The target is a DUF371 domain-containing protein from Ignisphaera, and the sequence used here may be a single domain of it. The site is a largely hydrophobic surface of β-strands, bordered by loops and a helical stretch near the C-terminus. The binder is a 63-residue miniprotein with two helices joined by a loop. All structures are models, and every verdict on binding is a prediction from a modeled interface rather than a measurement.

Target sequence: MVIISKEYLEARGHPMIRALHTTTFEITKDSDIGPRGDCIIGVKLDRGVGELDEKFKNILRKDFSIVLIALYTEDNIGDIVIATGSSKLLLSDNRRIVVRKSSFIGPETLAIRANKAARDINREFIKRIQDTSIKIYIELYAIDLEDSINPRLNMLLKLM

Starting binder sequence: QKERFEEIKKELVEIFKEILKEFAKKSGFGKKDFEKWVDKHIPDFEDFLDDYLDKKFDKAFKR

A model of the two together, with the target as the first chain:
Amino acid sequence: MVIISKEYLEARGHPMIRALHTTTFEITKDSDIGPRGDCIIGVKLDRGVGELDEKFKNILRKDFSIVLIALYTEDNIGDIVIATGSSKLLLSDNRRIVVRKSSFIGPETLAIRANKAARDINREFIKRIQDTSIKIYIELYAIDLEDSINPRLNMLLKLM
Amino acid sequence: QKERFEEIKKELVEIFKEILKEFAKKSGFGKKDFEKWVDKHIPDFEDFLDDYLDKKFDKAFKR
Repeated sequence: MVIISKEYLEARGHPMIRALHTTTFEITKDSDIGPRGDCIIGVKLDRGVGELDEKFKNILRKDFSIVLIALYTEDNIGDIVIATGSSKLLLSDNRRIVVRKSSFIGPETLAIRANKAARDINREFIKRIQDTSIKIYIELYAIDLEDSINPRLNMLLKLM
Repeated sequence: QKERFEEIKKELVEIFKEILKEFAKKSGFGKKDFEKWVDKHIPDFEDFLDDYLDKKFDKAFKR
């Protein structure tokens, strides 16, 4: 049995979005992007990772969990990112959401071992969001795999 | 027992397809564009799941 929890967030585009970072992407409550903001793909975020619903966060704090991250604009240009949860996630920062290809975890980290960082996100989408007037919709689907995968992994171990 | 991993993978792919269909409806995609968009992302899910399951399995067995 698979359990799913959803979150819905909004952010805005910005002309300084470059999205060139090779290992992360970030969405932030800040309204501006500094010269070192290669990971930022959205500004004026409405809720940081610590402000997400507790049911959603509890699923991602499981080692057998996945998050789907849907990013899209008002004119239906978008991308999907897939990443994993972890029992080590803090989910405590109230200003930003960071997704990482690596396994590094900070208070802002939503998920790790992602299949896409900023550089990998659809370049048509990135080009579209280089405008402060563009709203970015963010849908998060936390998927609890523990009952579906963990019991079957245990059975495989016993057969050895 | 690799057959059981393939069964889990198939189930998760179907769940991902349903999530993608719901998302595409919310985004206002036309039916033709929606089918292309879903098909575009399925291989990414399969590649991710292959890597994810392999790594979890490798850590559990450590051979």

In the starting model, binder residues F16, I19, L20 and F23 of the first helix, with F45, F48 and Y52 of the second, cover a strand surface that includes target residues I66, L68, A70, I80 and I82. Binder A60 and F61 reach the target's helical stretch. At the margins, binder K26 forms a salt bridge with target E139, and binder D51 forms another with target R113. Each variant is built from the best design so far and compared with it.

The first variant makes two substitutions in the second helix, W37->F and F48->Y. W37 rests against target I80, while F48 lies across target I66, I82, A83 and T84. The pair is predicted to be neutral, and the starting design stays. F37 still meets I80. Y48 gives up I66, reaches target N115, and forms hydrogen bonds with T84 and the backbone of R113. Elsewhere, binder L20 loses target I80, and binder E22 loses its salt bridge with target K6. Gains and losses may cancel, though the separate effects are unknown.

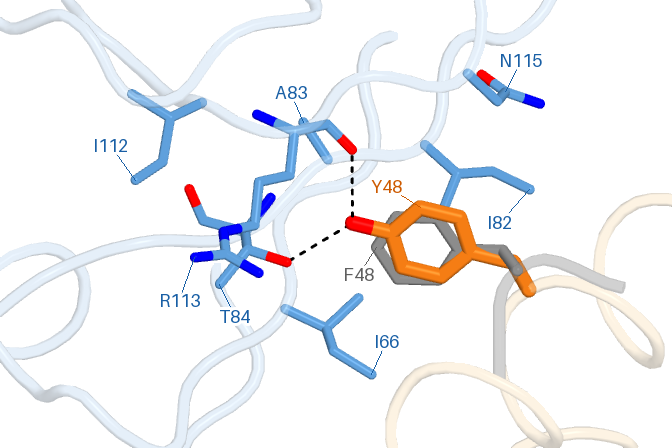
F48->Y near target I66, I82, T84, R113 and N115, with the old side chain in gray, the new one in orange and target residues in blue. Dashes in these pictures mark polar contacts in a single prediction; the text follows the consensus of the predictions, so the two can differ.

F23->V shrinks a side chain in the first helix, where the phenylalanine touches target A70, Y72 and I80. This variant is more likely to bind, by the model, and becomes the best design so far. Valine keeps A70 and Y72 and trades I80 for Y141, while binder F16 gains target I80 and I82. A few outlying contacts disappear. A compact hydrophobic residue probably lets the helix settle closer to the strands, so that a smaller side chain improves its neighbor's packing.

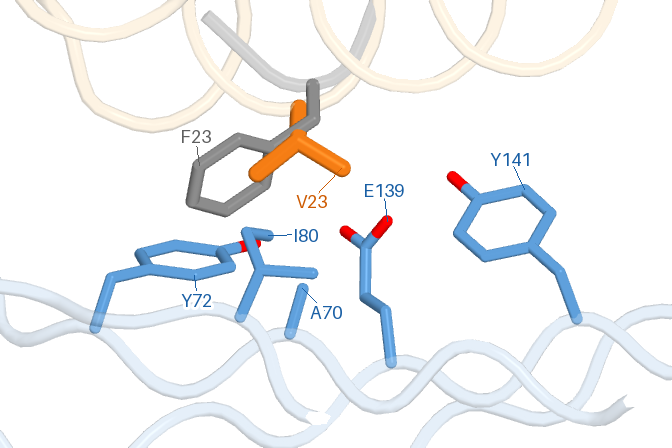
F23->V with target A70, Y72, I80, E139 and Y141.

Next come H41->L and K56->N, both in the second helix. H41 hydrogen-bonds to target D79 and contacts I80. K56 hydrogen-bonds to the backbone of target D63 and touches F64 and M160, though it also sits near the positively charged R113. The variant underperforms in silico and is set aside. L41 retains only I80, and N56 only F64. The binder shifts, gaining contacts along the target's helical stretch while binder F16 and F45 lose target I80 and L68, respectively. Asparagine may be too short to reach D63 as lysine does, but either substitution could be behind the loss of central packing.

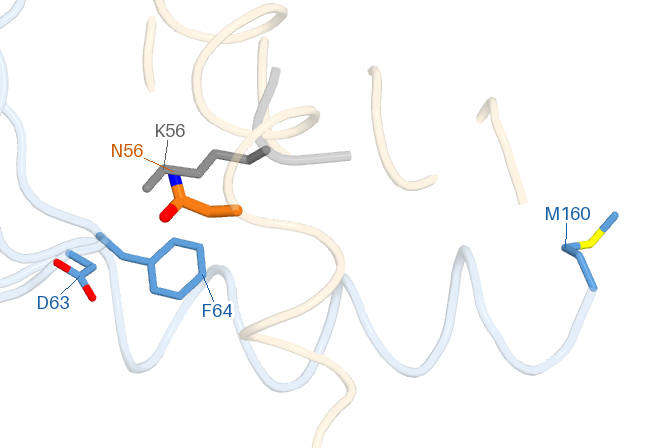
K56->N with target D63, F64 and M160.

Another variant combines G28->S in the loop with F48->S in the second helix. The backbone of G28 hydrogen-bonds to target N76, and F48 covers target I66, I82, A83 and T84. The combination is predicted to be strongly deleterious and is dropped. The model cannot place this binder reliably, so there are no new contacts to interpret. Replacing an aromatic ring with a small polar group plausibly leaves a hydrophobic patch uncovered. Glycine also permits backbone angles that serine disfavors, so the loop may suffer too.

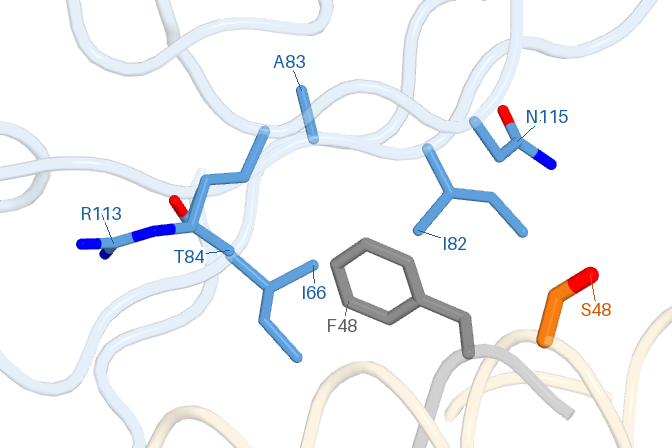
F48->S, overlaid on the earlier design's pose, with target I66, I82, A83, T84, R113 and N115.

F29->M in the loop is paired with H41->Q in the second helix. F29 leans on target N76, and H41 contacts target D79 and I80. This design outperforms the best design so far in silico, and both substitutions are carried forward. M29 now lies against target I77, while Q41 merely grazes K116. Binder K26 adds packing against target E139, and binder V23 loses Y141. A flexible, nonpolar methionine beside isoleucine seems a better match than a ring beside asparagine, although the gain belongs to the pair. The histidine's hydrogen bond is evidently dispensable in this setting.

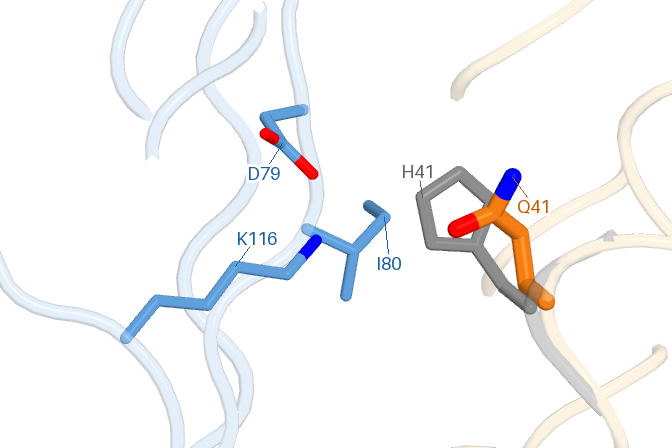
H41->Q with target D79, I80 and K116.

Y52->F removes a hydroxyl group from the second helix. The tyrosine hydrogen-bonds to the backbone of target D63 and S65, and its ring contacts I66, T84 and L145. The substitution is predicted to be beneficial and is kept. F52 gives up the hydrogen bonds, preserves the ring contacts and adds target F64, while binder L12 gains target V2. A buried hydroxyl must shed water and find well-aligned partners, so its hydrogen bonds do not always repay their cost. In these mostly nonpolar surroundings, a plain ring probably fits more easily.

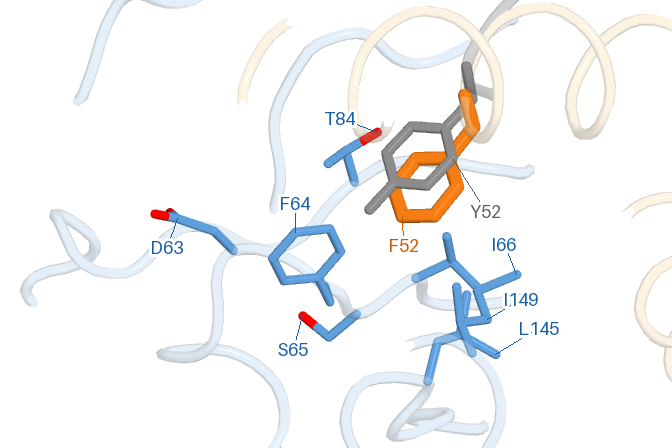
Y52->F with target D63, F64, S65, I66, T84, L145 and I149.

Near the end of the second helix, K59->Y replaces a lysine that has no consistent contact with the target. By the model, the variant is about as likely to bind as before, and it is not retained. Y59 does reach target F64. Binder F52 and K56 already touch that residue, so another ring at the rim may add little.

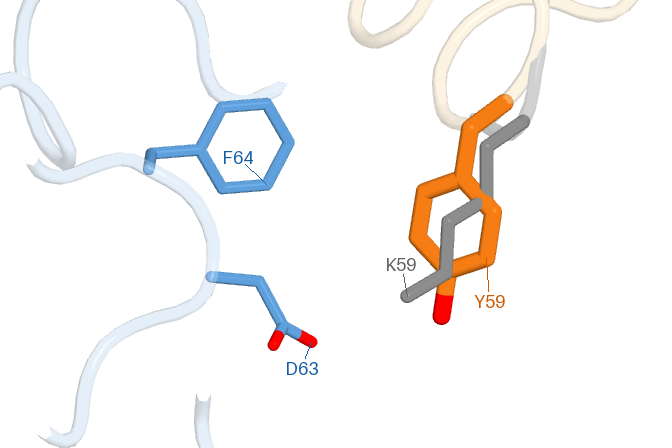
K59->Y with target D63 and F64.

The next variant joins I8->L in the first helix with F48->Y in the second. I8 contacts target S148 and I149, and F48 now contacts target I66, I82 and A83. Together they make the design more likely to bind, by the model, and it becomes the best design so far. L8 only brushes target V2, S148 and I149. Y48 keeps I82 and A83, reaches N115, and hydrogen-bonds to the side chain and backbone of T84 and the backbone of R113. Binder S27 also gains a backbone hydrogen bond with target N76.

Position 48 lies where hydrophobic surface meets polar groups, which could suit a ring tipped with a hydroxyl. Yet the same tyrosine contacts brought no net gain alongside W37->F. The partner substitution or the intervening changes may explain the difference, and tyrosine alone cannot be credited.

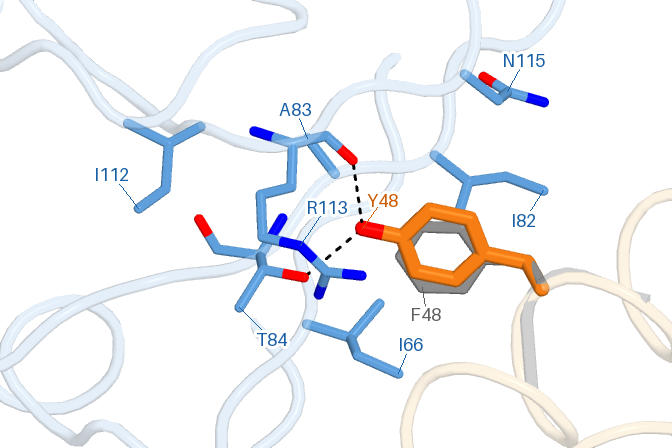
F48->Y with target I66, I82, A83, T84, R113 and N115.

K26->N in the first helix is then combined with A60->V in the second. K26 touches target Y72 and forms a salt bridge with E139, but lies close to the like charge of target K6. A60 touches target L153. The variant performs about equally in silico, and neither substitution is kept. N26 contacts E139 and hydrogen-bonds to it, while V60 meets M160 instead of L153. Binder I19 gains hydrophobic contacts, but the bond between binder S27 and target N76 is lost. Removing the lysine takes away both an attraction and a repulsion, which may roughly balance.

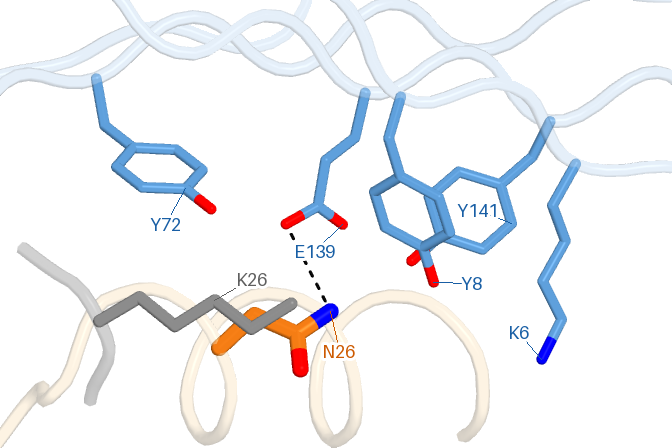
K26->N with target K6, Y8, Y72, E139 and Y141.

D44->Q and K55->E alter charges on the second helix. D44 makes only slight contact with target I82, and K55 lies against target R113 despite their shared positive charge. The pair is predicted to be neutral and is not adopted. Q44 lightly touches target I82, N115 and K116, and E55 forms a salt bridge with R113. The charge reversal looks attractive, but water screens exposed ion pairs, and binder D51 already supplies a partner for this arginine.

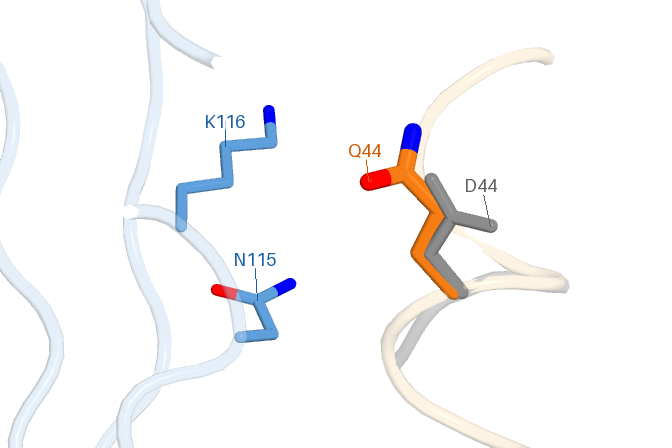
D44->Q with target N115 and K116.

At the end of the first helix, S27->A changes a residue that touches target Y72 and I77 and shares a backbone hydrogen bond with N76. The model finds binding neither more nor less likely, so serine stays. Alanine keeps Y72 and I77 without the hydrogen bond, suggesting that a small side chain is enough for this packing and that the bond contributes little.

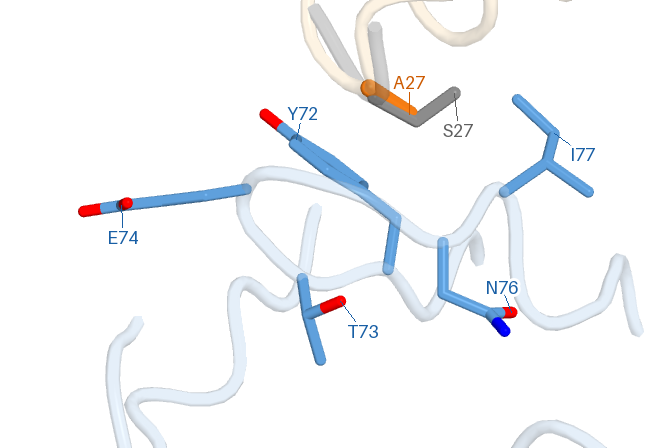
S27->A with target Y72, T73, E74, N76 and I77.

Another variant pairs K55->E with A60->V, replacing the lysine beside target R113 and the alanine on target L153. In silico it is level with the best design so far, which remains in place. E55 again forms the salt bridge, V60 touches target F64 as well as L153, and binder S27 loses its bond to target N76. The added contacts are peripheral, which may be why they bring no net benefit.

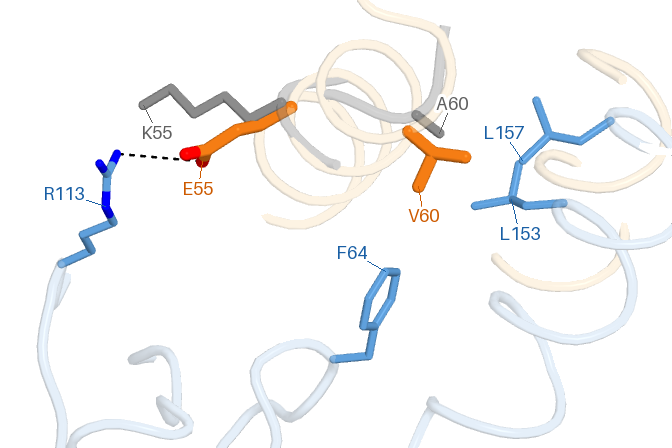
A60->V and K55->E with target F64, R113, L153 and L157.

K26->N is also tried alone, removing the lysine that contacts target Y72 and E139 near K6. It is predicted to be neutral and is not carried forward. N26 again hydrogen-bonds to E139. Binder E22 now forms a salt bridge with target K6 and a hydrogen bond with target Y8, and binder I19 gains L68. Meanwhile, binder S27 loses its bond to target N76, and binder F61 loses target L156. This polar edge appears to accept alternative arrangements of similar worth.

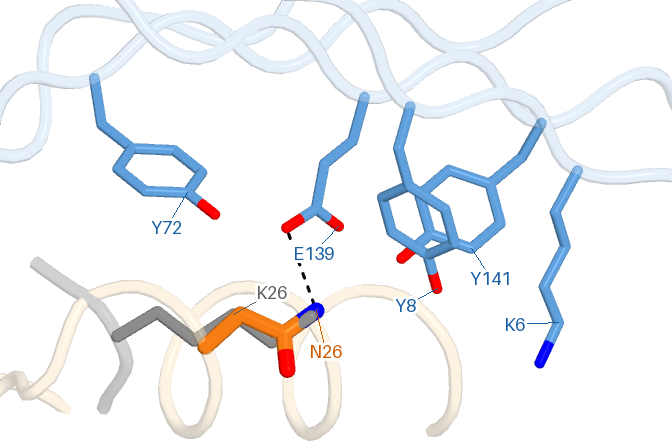
K26->N with target K6, Y8, Y72, E139 and Y141.

D58->S replaces an aspartate in the second helix that makes no lasting contact with the target. The likelihood of binding is essentially unchanged, by the model, and aspartate stays. Serine also remains clear of the target, consistent with a position outside the interface. The bond between binder S27 and target N76 disappears again, with no evident link to this distant substitution.

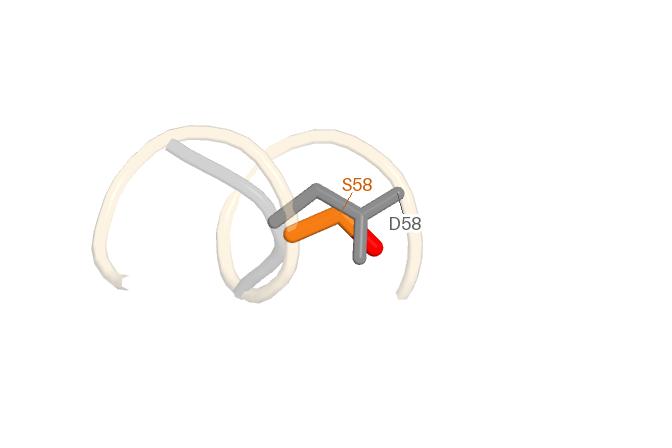
D58->S, with no target residue close enough to be drawn.

On its own, A60->V enlarges the side chain that meets target L153. The variant matches the best design so far in silico and does not replace it. Valine simply keeps the L153 contact, so the position seems to have room for extra bulk without rewarding it.

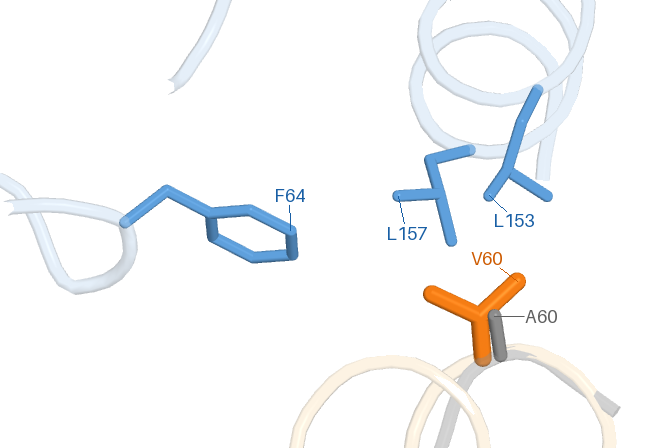
A60->V with target F64, L153 and L157.

S27->A is next combined with D54->A in the second helix. S27 contacts target Y72, N76 and I77, whereas D54 has no regular partner on the target. The pair is predicted to be neutral and is not kept. A27 preserves the packing against Y72 and I77, A54 stays out of contact, and binder E11 gains target V2. Neither the serine hydroxyl nor the aspartate's charge seems important here.

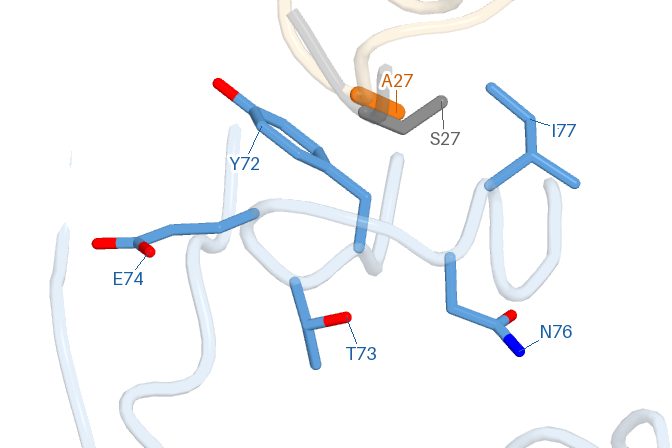
S27->A with target Y72, T73, E74, N76 and I77.

The best design overall carries I8->L, F23->V, F29->M, H41->Q, F48->Y and Y52->F. By the model, it is far more likely to bind than the starting design, and its interface is predicted with confidence.

Final binder sequence: QKERFEELKKELVEIFKEILKEVAKKSGMGKKDFEKWVDKQIPDFEDYLDDFLDKKFDKAFKR

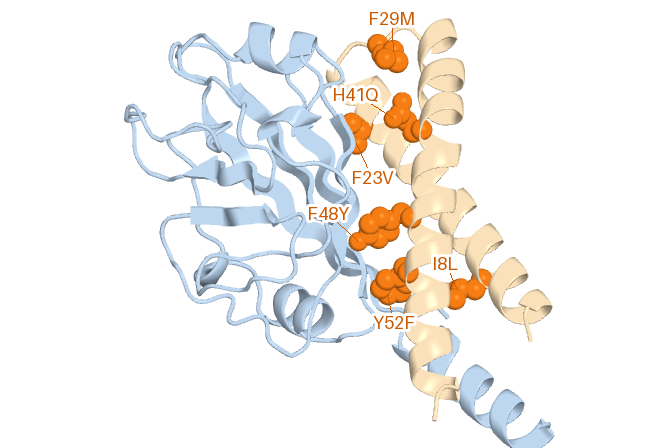
The whole final complex, with the target in pale blue, the binder in pale orange and the side chains that differ from the start as orange spheres.

For this target, the predictions favor a well-fitted hydrophobic face across the strands. Binder L12, I15, F16, I19, L20, W37 and F45 supply much of it, covering target V2, I4, L68, I80, I82, Y141 and L145, although none was varied alone. The clearest preferences are for a compact valine at binder position 23, against target A70 and Y72, and a phenylalanine at 52, against target F64, I66, T84 and L145. Evidence from paired substitutions supports methionine at 29 beside target I77, together with glutamine at 41. It also supports an aromatic residue at 48 over target I82 and A83, where tyrosine can reach polar partners at T84 and R113.

The predictions advise against the combinations that put serine at binder positions 28 and 48, or leucine at 41 with asparagine at 56, so G28 and K56 are prudent to retain. The changes tried at binder positions 26, 27, 44, 54, 55 and 58 to 60 make little difference. In these models, the fit of the hydrophobic center counts for more than an extra salt bridge or contact at the rim.